# Designing a minibinder against ribosomal protein bS20

An arginine stands out on the helical binding face of the target, small ribosomal subunit protein bS20 from unclassified Elusimicrobiota. Its charged tip can pair with acids, while its long stem offers a surface for packing.

Target sequence: MAKLKTGRHTGSLKQARKSKRQQKFNRNVKFNIRVAIKTLRKAVTDKNTEAIKKALSEAVSKIDKAAKHNIFHPNASNRKKSQMMRLASGASK

Starting 91-residue minibinder: PERDVEEVVRELIRLIKEKLRKYGGSETRELRREFEELEREMSNDEIIIALLRFAKEEIKDADAEEAYEAAREFIEDLKEIIRKEREERRQ

This is the structural model for those sequences.
Amino acid sequence: MAKLKTGRHTGSLKQARKSKRQQKFNRNVKFNIRVAIKTLRKAVTDKNTEAIKKALSEAVSKIDKAAKHNIFHPNASNRKKSQMMRLASGASK
Amino acid sequence: PERDVEEVVRELIRLIKEKLRKYGGSETRELRREFEELEREMSNDEIIIALLRFAKEEIKDADAEEAYEAAREFIEDLKEIIRKEREERRQ
Repeated sequence: MAKLKTGRHTGSLKQARKSKRQQKFNRNVKFNIRVAIKTLRKAVTDKNTEAIKKALSEAVSKIDKAAKHNIFHPNASNRKKSQMMRLASGASK
Repeated sequence: PERDVEEVVRELIRLIKEKLRKYGGSETRELRREFEELEREMSNDEIIIALLRFAKEEIKDADAEEAYEAAREFIEDLKEIIRKEREERRQ
């Protein structure tokens, strides 16, 4: 998904369109992470060990991908993964 | 770390109040009432406490709009958990 930059250094109009696309991308990435976390929360509630394992793995993968796109700071990504791992571990006891 | 439901709920309410400080207050009062009502029905189950702790951290990391939405979603999930738990005990 790379995308092209137009060739002109025009003022705020070009910057506004570019910022709008980046905002939409970031919003979609964050939404998908929230969905994955909700899936994990439901698996924890159901005490379904296999579903917990799958949901945790998928959520971690999405968070790592978001960190590569600089949507989260590395510290925020690591903290969120730790929180999810604690949630999953507590349910498995 | 918080050891029971009352402690975690108290911290959640304090955090929500802080996050929504610049809003008119009605959202904070709504959320506080919901959490206080649910607190009375929650047991000190390890899974419930873990879910509350996770929600607290999610809200801590969120901006005000995200925090409000996350809290409302969690309240509805928690209501369903409590309803199912109550049905299981009555069998």

None of these binders has been made or tested, so all structures and binding effects are computed predictions. In each round, a script makes replacements in the incumbent, the best design so far.

## The hydrophobic patch and central arginine

Let's talk about round 1, F54I with A70S. The pair is predicted to hurt binding badly. Phe54, on binder helix 3, nestles among target Ile37, Gln83, Met84 and Leu87, while Ala70, on helix 4, only grazes target Arg34. The variant has no reliable bound structure. Isoleucine may cover the patch less well than a ring, though neither replacement is tried alone.

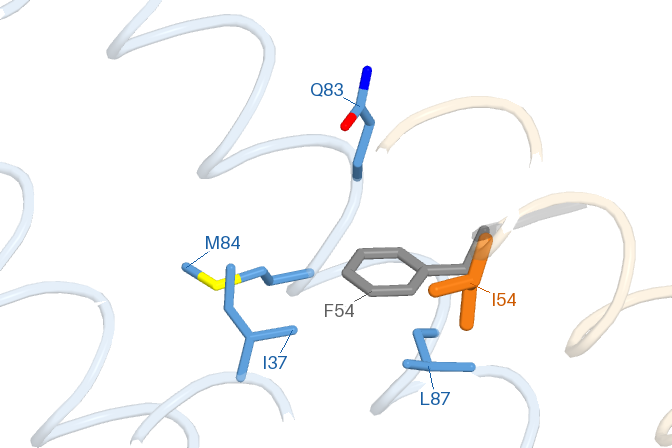
F54I on the earlier pose, with the old side chain gray, the new one orange, and target Ile37, Gln83, Met84 and Leu87 blue. Dashes in these pictures mark polar contacts in a single prediction; the description keeps to bonds found in a majority of the models.

In round 2, D77T with I81A is a predicted gain for binding, and both carry forward. On helix 4, binder position 77 trades a salt bridge with target Arg41 for packing against it. Ala81 only brushes target Thr45, where isoleucine rested, and binder Glu88 gains a bridge to target Lys47. Perhaps the helix settles better with less bulk beneath it.

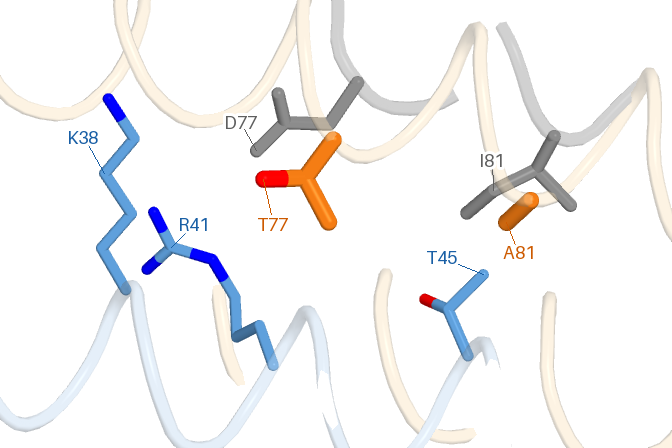
D77T and I81A beside target Lys38, Arg41 and Thr45.

## The salt bridges of helices 3 and 4

Round 3's E57F, E73I and K84R variant is expected to engage the target far less strongly than the incumbent does. Beforehand, binder Glu57 lies against target Gln83, Glu73 pairs with target Arg34, and Lys84 holds target Asp46 by both side chain and backbone. The variant cannot be placed confidently. Arginine keeps lysine's charge, so the lost acids are likelier culprits on this basic surface.

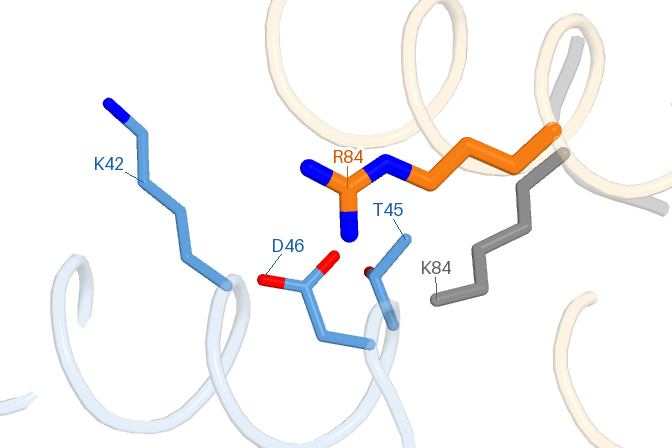
K84R on the earlier pose, near target Lys42, Thr45 and Asp46.

Round 4 tries E58H and E73I on the target: a large predicted impairment. Binder Glu58 and Glu73 bridge to target Arg41 and Arg34, respectively. Neither new side chain is negative, which may be why no convincing complex emerges.

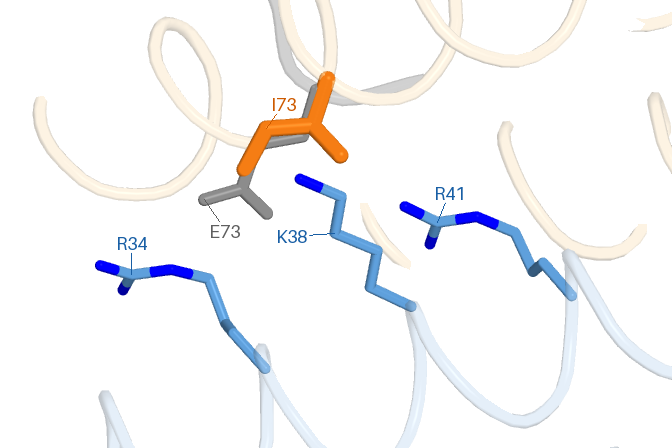
E73I on the earlier pose, near target Arg34, Lys38 and Arg41.

In round 5, L51I, E58D and F74L make for a worse binder in the prediction. Binder Ile51 keeps leucine's contact with target Val44 but loses target Arg41. The shorter Asp58 switches its bridge from that arginine to target Lys80, and binder position 74 remains marginal. Loosening the hold on the arginine plausibly explains the decline.

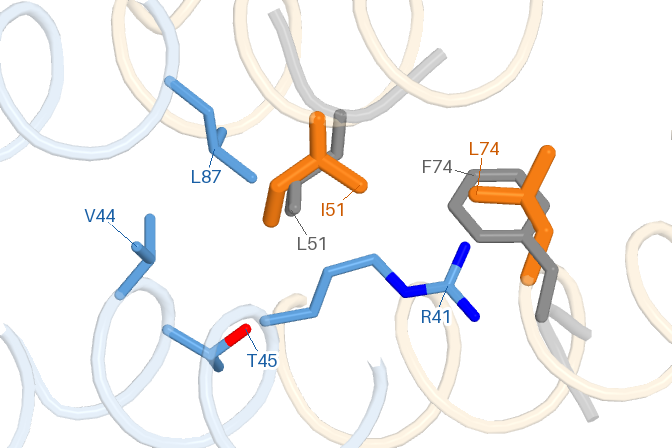
L51I and F74L beside target Arg41, Val44, Thr45 and Leu87.

Let's talk about round 6, E57D with E73D. The pair helps predicted binding and joins the incumbent. Binder Asp57 still leans on target Gln83 and Asp73 still bridges to target Arg34, while binder Ile47 loses its packing with target Lys47. Shorter acids may give up less flexibility on binding, but the contacts themselves don't explain the gain.

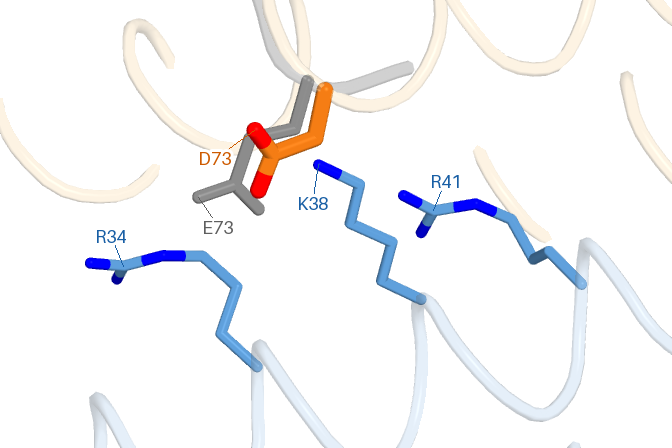
E73D beside target Arg34, Lys38 and Arg41.

In round 7, the combination of A50L, L51T and D57K is a heavy loss for computed binding. In the incumbent's helix 3, Ala50 skims target Leu87, Leu51 rests on target Arg41, and Asp57 meets target Gln83. The variant's placement is uncertain. Crowding, reduced hydrophobic packing and a positive charge facing a basic target could each contribute.

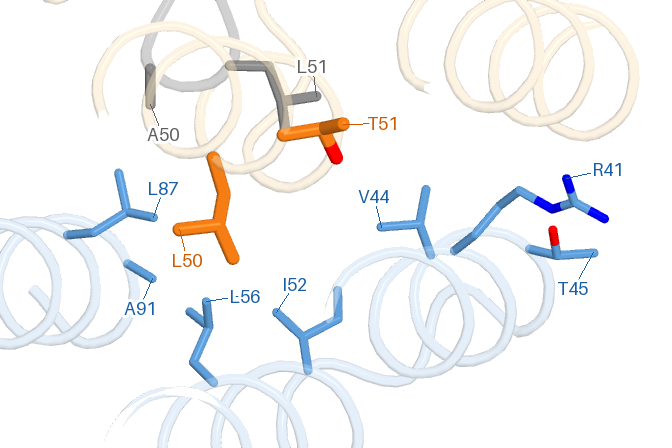
L51T and A50L near target Arg41, Val44, Leu87 and Ala91.

Round 8's E80Y and K84Y variant is predicted to engage the target much more weakly than the incumbent does. On helix 4, binder Glu80 sits near the like charge of target Asp46, while Lys84 pairs with that aspartate and touches target Thr45. The tyrosines yield no dependable pose. Losing the bridge or adding bulk may outweigh any relief from repulsion.

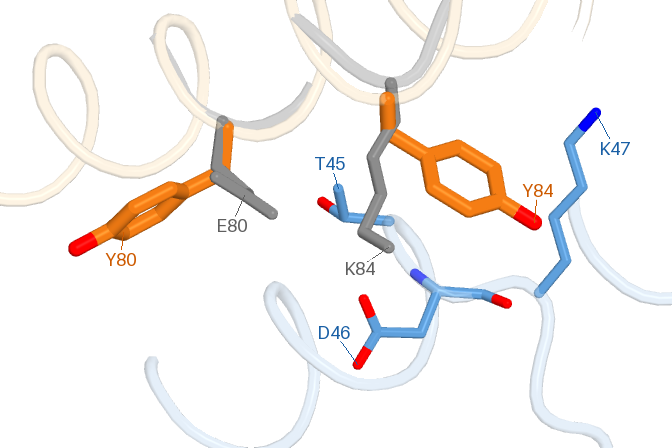
K84Y and E80Y on the earlier pose, near target Thr45, Asp46 and Lys47.

Round 9 tries E58R and D73Y on the target: a severe impairment, as modelled. Both remove binder acids that pair with target arginines, Arg41 and Arg34 respectively, and no clear binding mode remains. Binder Arg58 probably turns an attraction into a repulsion.

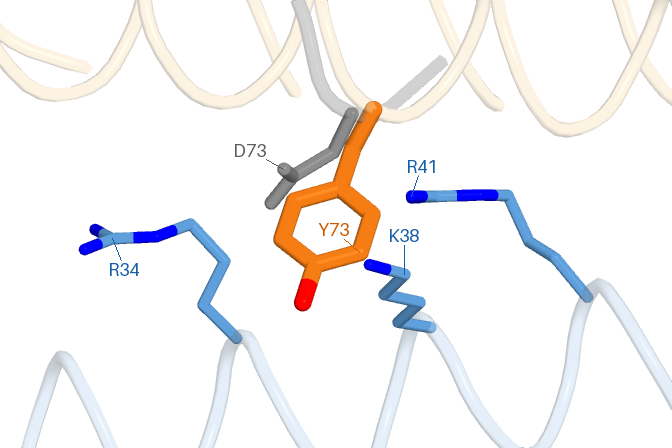
D73Y on the earlier pose, near target Arg34, Lys38 and Arg41.

## The packed center and its charged border

In round 10, F54K and D61G make for a far worse predicted binder. Binder Phe54 now covers target Arg41 as well as its original patch, and Asp61, further along helix 3, bridges to target Arg79. The variant finds no trustworthy fit. Lysine is probably ill suited to a greasy patch beside an arginine, while glycine removes the acid and may loosen the helix.

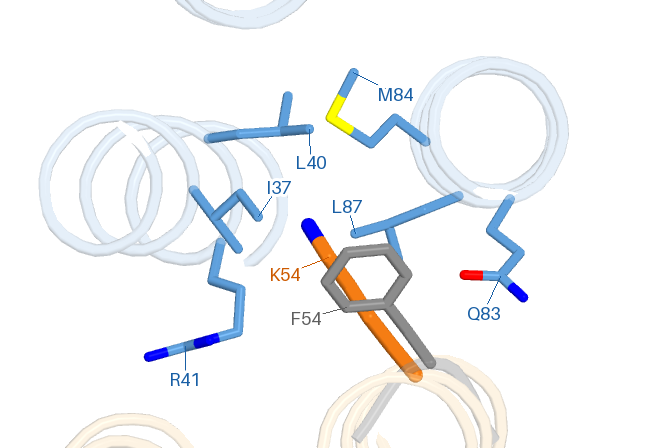
F54K on the earlier pose, among target Ile37, Arg41, Gln83, Met84 and Leu87.

Let's talk about round 11: D61S, D73T and T77Y. Together they are expected to hurt binding greatly. The bridges to target Arg79 and Arg34 lose these binder acids, and a large ring replaces binder Thr77, which hydrogen-bonds to target Arg41. Without a reliable pose, lost charge and crowding both remain plausible causes.

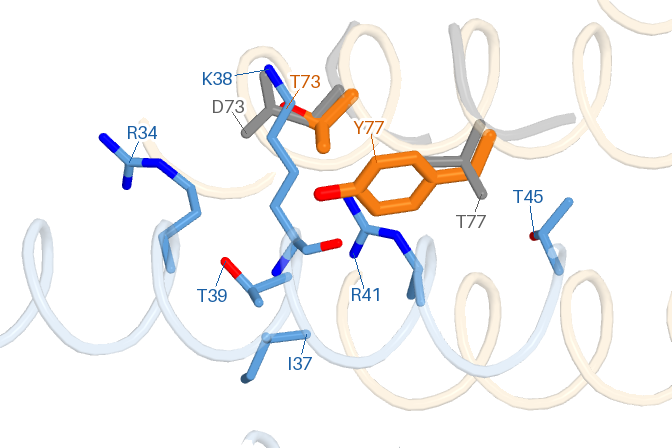
T77Y and D73T on the earlier pose, near target Arg34, Lys38 and Arg41.

In round 12, the set D57Q, E66L and D73Y is a large loss for predicted binding. The original binder residues contact target Gln83, Lys30 and Arg34, respectively, the latter two through salt bridges from helix 4. Every replacement removes a negative charge, which may explain why the variant has no well-defined place on the target.

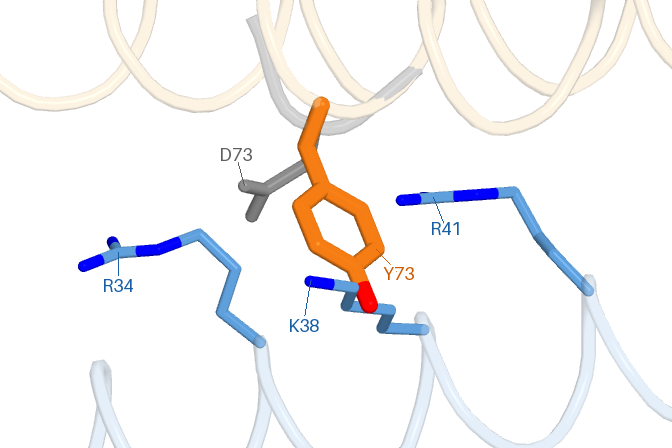
D73Y overlaid on the earlier pose beside target Arg34, Lys38 and Arg41.

Round 13's I47L and F54Y variant is computed to engage the target far less strongly than the incumbent does. On binder helix 3, Leu47 keeps target Val44 and Ala91 and adds target Lys47. Tyr54 retains all of phenylalanine's partners, but binder Leu51 slips off target Arg41. These small shifts hardly explain such a drop, though burying tyrosine's hydroxyl could be costly.

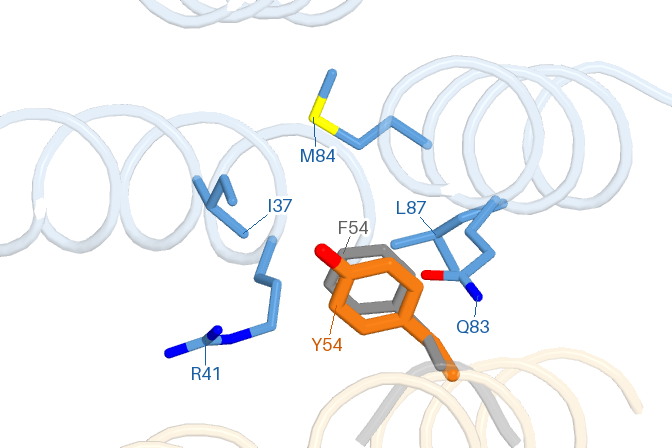
F54Y among target Ile37, Arg41, Gln83, Met84 and Leu87.

Round 14 tries L51I, D57K and E66K on the target: a major predicted impairment. Binder Leu51, which lies against target Arg41, changes shape, and the acids facing target Gln83 and Lys30 turn positive. No credible complex results, with charge repulsion a likely contributor.

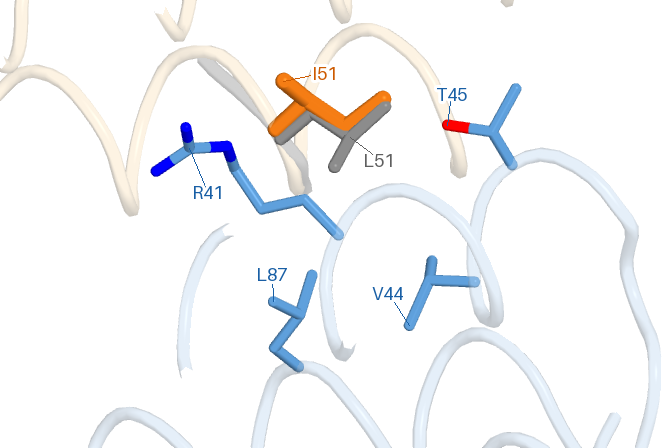
L51I on the earlier pose, near target Arg41, Val44, Thr45 and Leu87.

## Helix 4 opposite target Arg41

In round 15, P1S, E39M and F74A make for a better predicted binder, and all are kept. Binder positions 1, in the terminal loop, and 39, on helix 2, have no lasting target contact. Ala74 only grazes target Arg41, as phenylalanine did, and binder Thr77 loses its hydrogen bond to that arginine. The contacts don't account for the improvement.

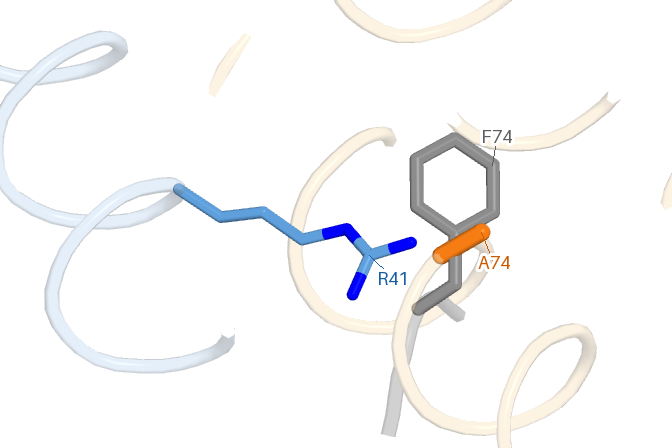
F74A beside target Arg41.

Let's talk about round 16, A74S with K84Q. The pair sharply hurts modelled binding. Binder Ala74 scarcely reaches target Arg41, while Lys84 bridges to target Asp46 despite sitting near target Lys42. The variant's pose is unresolved. Glutamine's inability to form that salt bridge may matter, as may serine's weaker preference for helices.

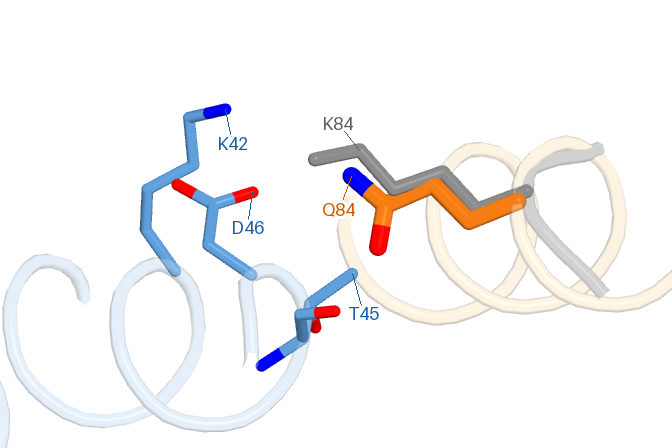
K84Q on the earlier pose, near target Lys42, Thr45 and Asp46.

In round 17, the combination of D73E, A74I and T77F is a steep loss for predicted binding. Binder position 73 leaves target Arg34 and Lys38 to pair with target Arg41, and binder Glu69 stops packing against target Arg34. Ile74 stays marginal, while Phe77 spreads beyond target Arg41 onto Lys38 and Lys42. The extra packing apparently fails to repay the weaker hold on target Arg34.

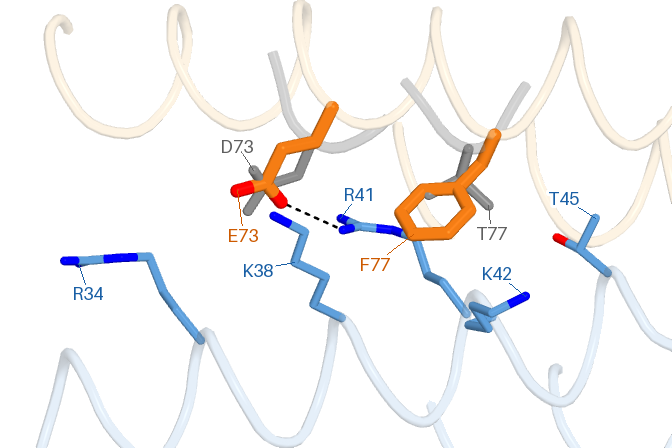
T77F and D73E beside target Arg34, Lys38, Arg41 and Lys42.

## The whole interface

The best design comes from round 15 and carries P1S, E39M, E57D, E73D, F74A, D77T and I81A. It is predicted to bind far better than the start, with a confidently modelled interface.

Its sequence: SERDVEEVVRELIRLIKEKLRKYGGSETRELRREFEELMREMSNDEIIIALLRFAKDEIKDADAEEAYEAARDAIETLKEAIRKEREERRQ

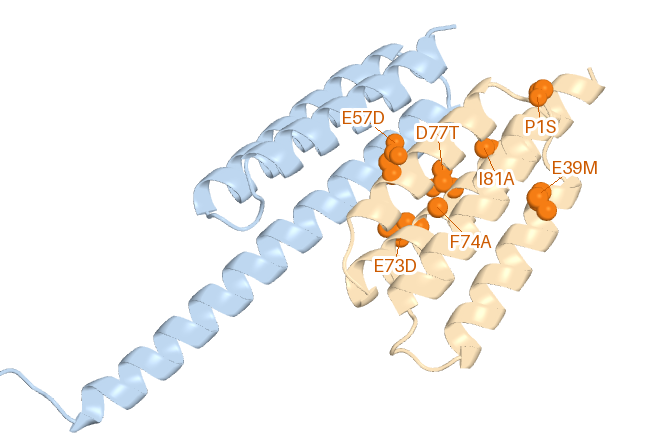
The final complex, with the target pale blue, the binder pale orange and side chains changed from the start as orange spheres.

The predictions favor a hydrophobic center bordered by acids. Binder Phe54 covers the patch around target Ile37, Met84 and Leu87, Leu51 rests on target Arg41, and Ile47 meets target Val44 and Ala91. Binder Asp57, Glu58 and Asp61 pair with target Arg86, Arg41 and Arg79, respectively. Along binder helix 4, Glu66 takes target Lys30, Glu69 and Asp73 share target Arg34, Glu76 takes target Lys38, and Glu88 takes target Lys47. Binder Lys84 supplies a positive partner for target Asp46.

Because the replacements come in groups, single-position preferences are inferences. The predictions lean toward short acids at binder positions 57 and 73, threonine at 77, and alanine at 74 and 81. They disfavor replacing Phe54 or Lys84, putting an aromatic ring at 77, and neutralizing or reversing the acids that face the target's basic residues.